User: The target is an N-acetyltransferase domain-containing protein from bacteria.

Target sequence: MMIEVVNVTFEGENEQHIRSIRERVFINEQATSPEIEFDGLDNVAMHSLILCNGKPVGTGRILTDGHIGRIAILSDFRGQGLGAKIVLSLVQEAENKGYPRVYLGAQKHAIDFYVKLGFMPFGDEFLSAGIVHLSMEKTLR

Starting antibody Fv, numbered sequentially along each chain: VH: QVQLVQSGAEVKKPGASVKVSCKAFGYNFKSYNYHWVRQAPGQGLEWVGWIYAGIGFAKYAQKFQGRVTMTRDTSISTAYMELSRLRSDDTAVYYCARMIKRGSERTMDVWGQGTMVTVSS VL: DIQMTQSPSSVSASVGDRVTIACRASQDIRRQLNWYQQRPGKAPQLLIYAADILQSGVPSRFSGSGSGTDFTLTINSLQPEDFATYYCQQGYDVLFTFGGGTKLEIK

The two are predicted to dock like this:
Amino acid sequence: MMIEVVNVTFEGENEQHIRSIRERVFINEQATSPEIEFDGLDNVAMHSLILCNGKPVGTGRILTDGHIGRIAILSDFRGQGLGAKIVLSLVQEAENKGYPRVYLGAQKHAIDFYVKLGFMPFGDEFLSAGIVHLSMEKTLR
Amino acid sequence: QVQLVQSGAEVKKPGASVKVSCKAFGYNFKSYNYHWVRQAPGQGLEWVGWIYAGIGFAKYAQKFQGRVTMTRDTSISTAYMELSRLRSDDTAVYYCARMIKRGSERTMDVWGQGTMVTVSS
Amino acid sequence: DIQMTQSPSSVSASVGDRVTIACRASQDIRRQLNWYQQRPGKAPQLLIYAADILQSGVPSRFSGSGSGTDFTLTINSLQPEDFATYYCQQGYDVLFTFGGGTKLEIK
Repeated sequence: MMIEVVNVTFEGENEQHIRSIRERVFINEQATSPEIEFDGLDNVAMHSLILCNGKPVGTGRILTDGHIGRIAILSDFRGQGLGAKIVLSLVQEAENKGYPRVYLGAQKHAIDFYVKLGFMPFGDEFLSAGIVHLSMEKTLR
Repeated sequence: QVQLVQSGAEVKKPGASVKVSCKAFGYNFKSYNYHWVRQAPGQGLEWVGWIYAGIGFAKYAQKFQGRVTMTRDTSISTAYMELSRLRSDDTAVYYCARMIKRGSERTMDVWGQGTMVTVSS
Repeated sequence: DIQMTQSPSSVSASVGDRVTIACRASQDIRRQLNWYQQRPGKAPQLLIYAADILQSGVPSRFSGSGSGTDFTLTINSLQPEDFATYYCQQGYDVLFTFGGGTKLEIK
């Protein structure tokens, strides 16, 4: 099975792939409203697509302030470390662009996953879509 | 005004456990990571691990994995470090320290006074 | 774990001297290096962070430099209160580590 990770902008075929994956995972599976999921920031963000044998199966997003989010893997492809590959790709891109740090909101069950990738918790807990999240960051400088 | 105050000295026998406390004053305890650092007599500083007070998630140095447990009680603004199966080479002063973020940098800016733990037969 | 090596382990110097202490990381830690001062019988105190930024209240005779793997603490014109032990510490990894320390003694 060939795994490729590519960094893309939110346009053309890439936009269609990103929308499809996020709709399936966040809107259809997790019942997030479309207005929350598509917040108007995708056009100025960097995106990652992960492909399995040329098929887009996952995506992630990073904003210009270093915010990583919208990490989604299609259900049939979970449990294979693909989410980590997306996060590491976005971290690497942030390093290449000279960002001082990256950060994200982690649900409680995902904290150990992000700690293994070099993130540490900071600040207070917060709610997002009714779910408790913890801010986590990784320094790049 | 901002400070960390640790529990008093402990004398233990080999094989026992010790639990050291670290109480925070003058700020919002839950918002920070707390590090534990020990120093054997005449020796250097050795990092033991950290705990994030908000949810109690902890990470330990590999050397201590399986023997150390870090916890906290947010209702009394107190962090704890418990070390089990004590050996004579665990004799040390144990410090707690608050980590703060300065921009993208991580520093231990406030230290407790230290707790001497003596392990002897 | 990222190993931190300090040198020398001790140095004897006189008031007014210039002293340089080195710290080497086993891998690239960017600029995530802190220096602490520990006086006898006291807890460590933060001296320098981000390799070269002085903590508030630290005299300007202290300076830090370096990035990547090689870092230096310099004390110009030593004062009596500077005779202490100095530790470097990396904060790049989620698993922090300290150097072995450098004891600065009066000659």

Every structure and effect on binding here is a computed prediction rather than a measurement.

The first mutant combines heavy N33L with light R30W/Q32E. Heavy N33 hydrogen-bonds to the backbone of target P121, light R30 forms a salt bridge with target E95, and light Q32 hydrogen-bonds to target T139 and R141. True or false: the mutant and the starting design are predicted to bind about equally?

Advisor: False; the mutant is predicted to bind far worse, with no reliable placement on the target. Lost polar contacts may be responsible, but the three mutations cannot be separated. The starting sequence remains the working design.

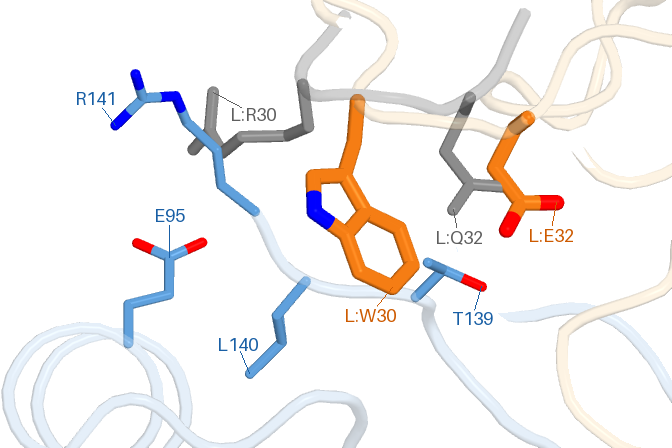
Light R30W/Q32E beside target E95, T139, L140 and R141, with old side chains gray, new ones orange and target residues blue. Here and below, any dashes link polar atoms that lie close in one sampled model; the text counts only contacts that most of the models share.

User: Besides pairing with target E95, light R30 rests against target R141. Does light R30H weaken predicted binding?

Advisor: Yes, it does. Histidine touches target L140 and R141 and hydrogen-bonds to the L140 backbone, but the salt bridge disappears. Being shorter and mostly neutral, it probably suits the nearby glutamate less well.

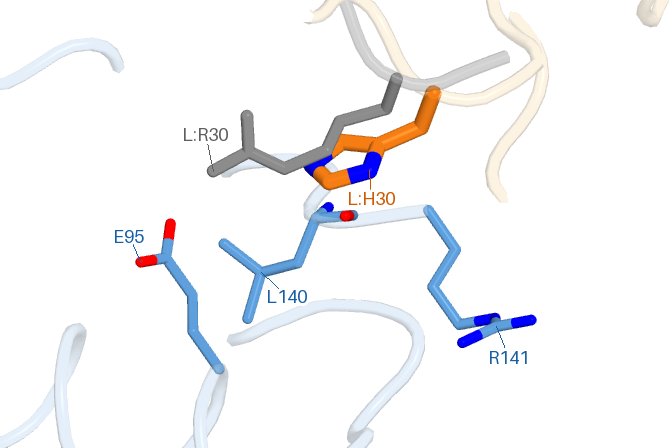
Light R30H with target E95, L140 and R141.

User: Light Y92 only grazes target T139. What does light Y92E do to predicted affinity?

Advisor: It reduces it sharply, and the binding position becomes uncertain. So faint an original contact does not explain the loss.

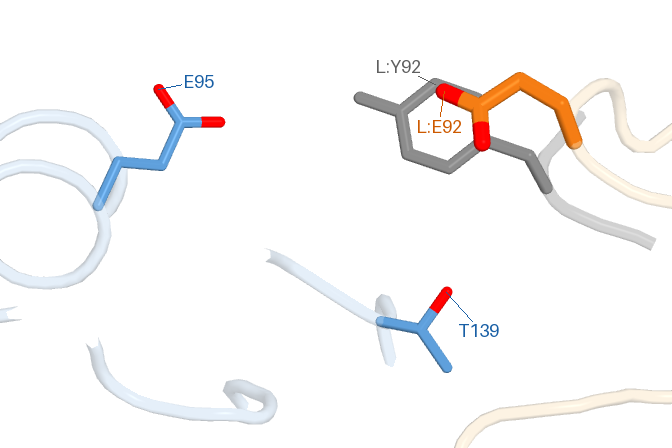
Light Y92E with target E95 and T139.

User: Heavy S104 lies against target R101, and its backbone hydrogen-bonds to target T139. True or false: heavy S104I leaves predicted binding about the same?

Advisor: False; predicted binding is far better, and this becomes the working design. Isoleucine keeps the backbone bond and nestles against target P100, R101 and T139, probably burying nonpolar surface that serine is too small to cover.

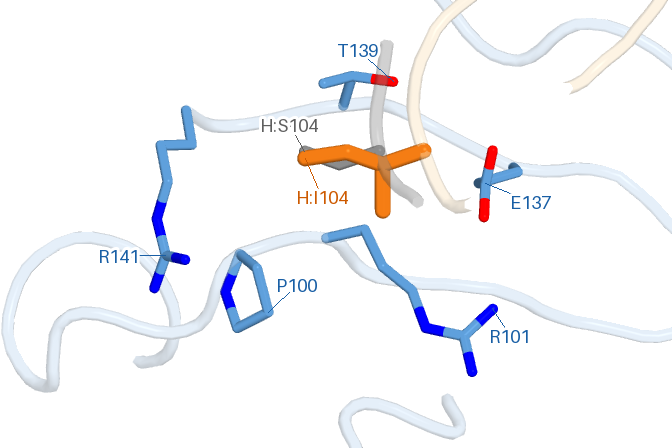
Heavy S104I with target P100, R101, E137, T139 and R141.

User: Light V94 now touches target V115 and G118. Does light V94T weaken modelled binding?

Advisor: No, modelled binding looks unaffected, and the working design keeps valine. Threonine retains both contacts, reaches target M120 and hydrogen-bonds to the backbone of target V115. Its shape resembles valine's, and the new bond may just repay the cost of taking its hydroxyl out of water.

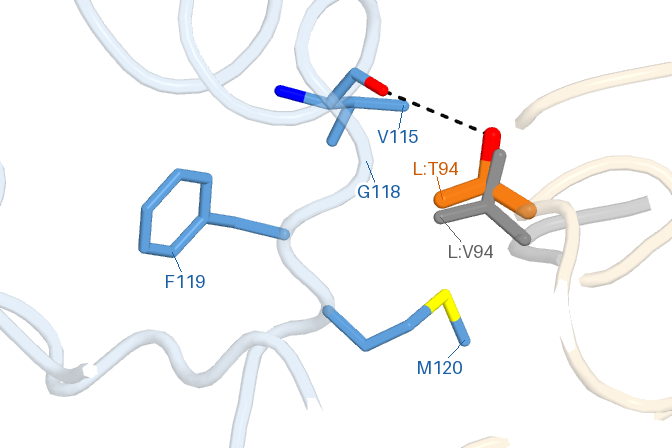
Light V94T with target V115, G118, F119 and M120.

User: Next is heavy G54Q/R106Y with light R30K. Heavy G54 skims target E125, while heavy R106 touches target M120 and hydrogen-bonds to the backbone of target E137. Light R30 contacts target E95, L140 and R141. What happens to predicted affinity?

Advisor: It rises, and all three mutations enter the working design. Heavy Q54 hydrogen-bonds to target D124, heavy Y106 lies against target E137 and hydrogen-bonds to it, and light K30 preserves the salt bridge with target E95. The gains apparently outweigh losses such as the bond from heavy N33 to target P121, though no single mutation can take the credit.

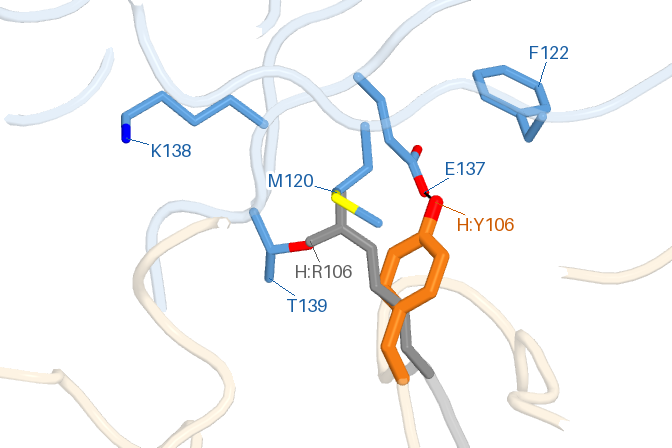
Heavy R106Y with target M120, F122, E137, K138 and T139.

User: Heavy E105 has no lasting contact with the target. True or false: heavy E105D is predicted to bind about as well as the working design?

Advisor: False; it is predicted to bind far worse. Aspartate makes no lasting contact either, but heavy I104 loses target P100 and R101, and heavy K101 loses target F122. The shorter side chain may alter the shape of CDR-H3 and displace these neighbors.

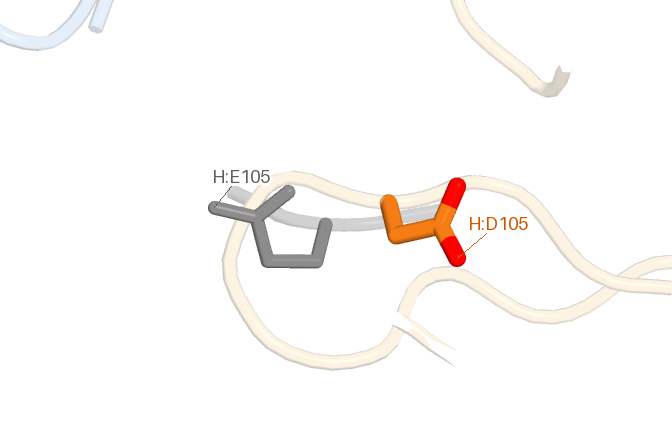
Heavy E105D, with no target residue near enough to draw.

User: Heavy Y52 sits against target P121, F122 and L134 and hydrogen-bonds to the backbone of target G123. Does heavy Y52L weaken predicted binding?

Advisor: Yes, greatly, and no dependable complex emerges. Leucine lacks both the flat ring and the hydroxyl, which probably anchor CDR-H2 on this target loop.

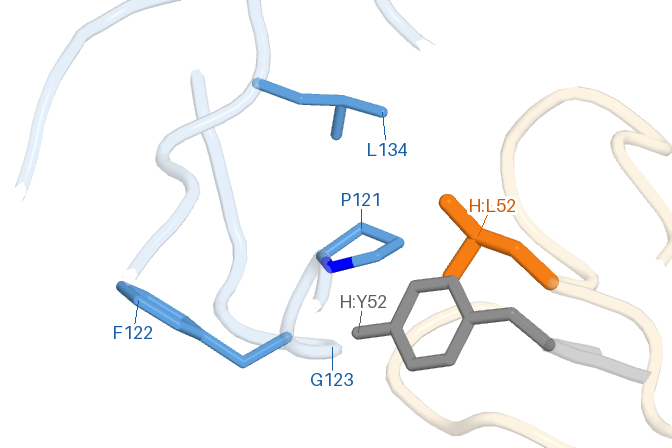
Heavy Y52L with target P121, F122, G123 and L134.

User: Consider heavy Y52M/F57N with light K30D. Heavy Y52 holds that same loop, heavy F57 covers target I111, D112 and V115, and light K30 contacts target E95 and R141. What does this do to expected affinity?

Advisor: It reduces it severely, leaving the antibody without a clear position. Two aromatic rings are gone and a negative charge is placed near target E95; any of these could contribute.

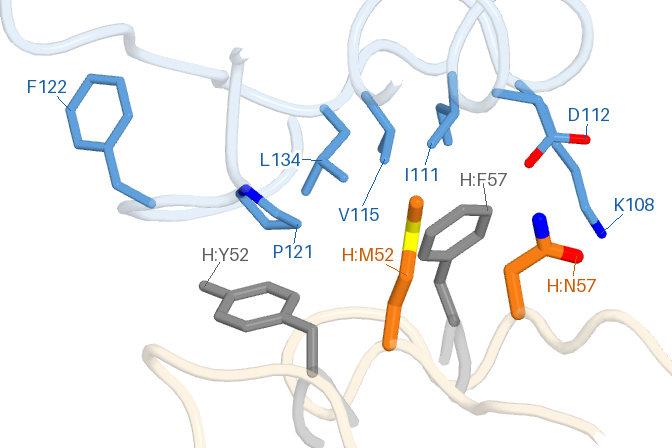
Heavy Y52M/F57N with target I111, D112, V115, P121, F122 and L134.

User: Heavy W50 presses against target V115, M120 and P121. True or false: heavy W50Y matches the working design in predicted binding?

Advisor: False; the prediction is far worse. Tyrosine merely brushes target V115 and P121 and no longer meets M120. This nonpolar patch seems to need tryptophan's larger ring system.

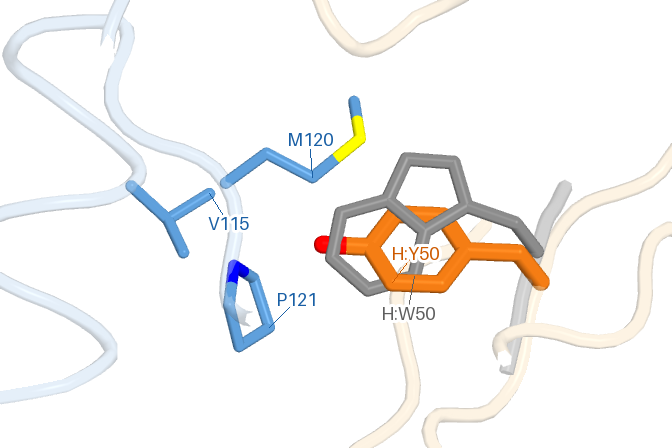
Heavy W50Y with target V115, M120 and P121.

User: Heavy Y106 touches target E137 and hydrogen-bonds to it. Does heavy Y106F weaken predicted binding?

Advisor: No, it strengthens it, and the working design takes phenylalanine. The ring contacts target M120, F122 and E137, while heavy S31, N33 and Y52 gain hydrogen bonds to the target backbone from P121 to G123. Without the hydroxyl, the ring may settle more easily against its hydrophobic neighbors.

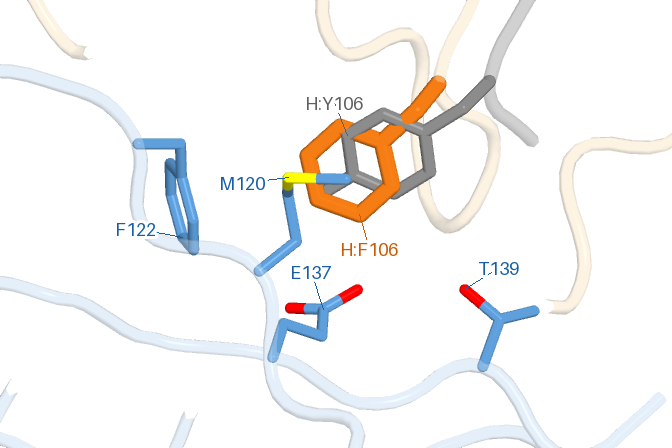
Heavy Y106F with target M120, F122, E137 and T139.

User: Heavy W50 covers target V115, M120 and P121, heavy Q54 bonds to target D124, and heavy F57 lies on target I111, D112 and V115. What does heavy W50I/Q54K/F57T do to computed affinity?

Advisor: It lowers it steeply, with no trustworthy binding arrangement. Removing two large rings is a plausible cause, although the lysine's effect is not isolated.

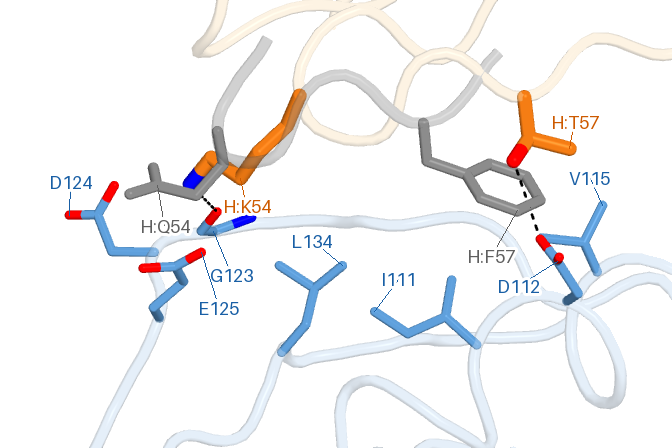
Heavy Q54K/F57T with target I111, D112, V115, D124 and E125.

User: Heavy F57R alone replaces the ring on target I111, D112 and V115. True or false: predicted binding stays about equal?

Advisor: False; predicted binding is far worse, and the complex is poorly defined. Arginine could in principle pair with target D112, but the nonpolar I111 and V115 on that helix probably favor a hydrophobic ring.

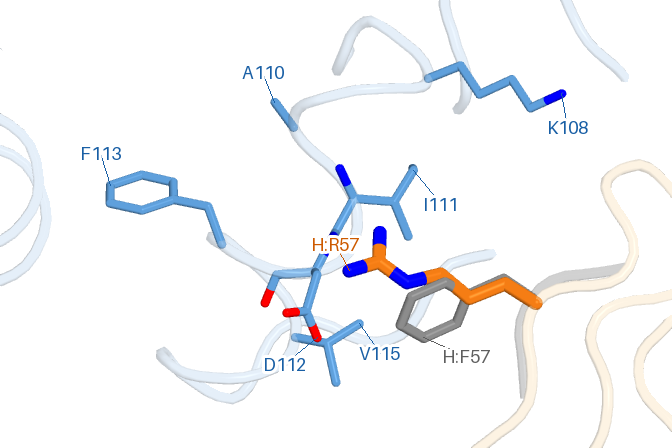
Heavy F57R laid onto the working design's pose, with target K108, I111, D112 and V115.

User: Heavy Q54 rests on target D124 and hydrogen-bonds to it. Does heavy Q54N weaken modelled binding?

Advisor: Yes, it does. Asparagine only skims target G123, D124, E125 and L134, and heavy Y52 loses its bond to the backbone of target F122. One carbon shorter, the side chain probably cannot bring its amide close enough to target D124.

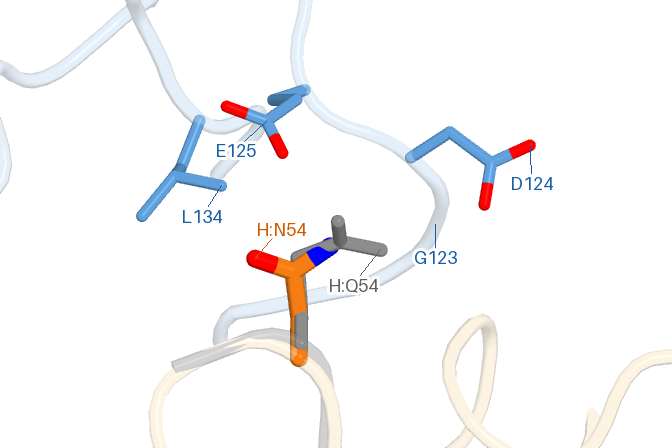
Heavy Q54N with target G123, D124, E125 and L134.

User: Light V94 currently meets target G118 and M120. What does light V94L do to predicted affinity?

Advisor: It reduces it greatly. Leucine adds contacts with target V115 and F119, yet heavy S31 and Y52 lose bonds to the backbone of target G123 and F122, respectively. Since threonine is tolerated here, leucine's extra bulk may be shifting the antibody's fit.

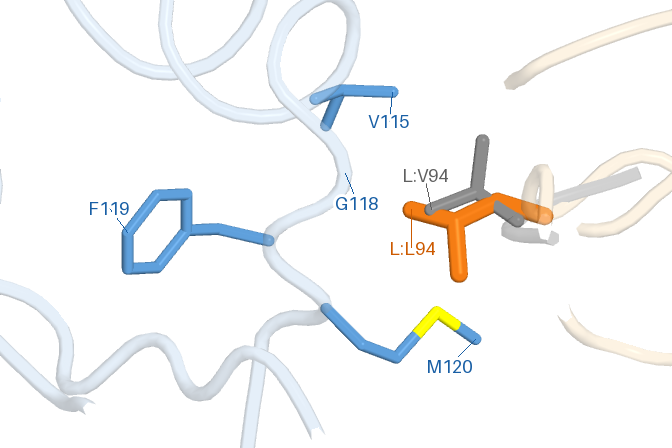
Light V94L with target V115, G118, F119 and M120.

User: Which design is best overall, and what does this target want from a binder?

Advisor: The best carries heavy G54Q/S104I/R106F and light R30K. It is predicted to bind far better than the start, with a confidently modelled interface.

Final sequence: VH: QVQLVQSGAEVKKPGASVKVSCKAFGYNFKSYNYHWVRQAPGQGLEWVGWIYAQIGFAKYAQKFQGRVTMTRDTSISTAYMELSRLRSDDTAVYYCARMIKRGIEFTMDVWGQGTMVTVSS VL: DIQMTQSPSSVSASVGDRVTIACRASQDIKRQLNWYQQRPGKAPQLLIYAADILQSGVPSRFSGSGSGTDFTLTINSLQPEDFATYYCQQGYDVLFTFGGGTKLEIK

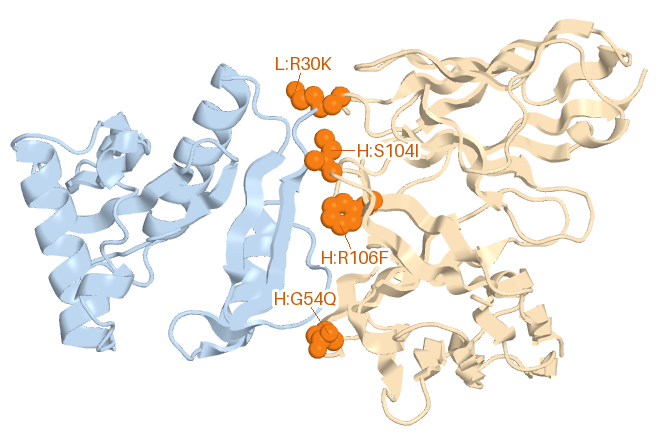
The whole final complex, with the target pale blue, the binder pale orange and side chains that differ from the start as orange spheres.

The predictions favor an aromatic core: heavy W50 on target V115, M120 and P121, heavy Y52 along the target loop from P121 to G123, and heavy F57 on the target helix bearing I111 and V115. In CDR-H3 they favor hydrophobic side chains, with heavy I104 beside target P100 and R101 and heavy F106 against target M120 and F122.

Around this core, they prefer glutamine's reach at heavy 54 and a compact valine or threonine at light 94. A long, positively charged side chain appears to suit light 30, although its salt bridge to target E95 is absent from the final model.

They disfavor shrinking the core rings, putting arginine at heavy 57 and enlarging light 94 to leucine. They also favor keeping heavy E105 and light Y92, where the substitutions tried cost much predicted affinity even though these residues hardly contact the target.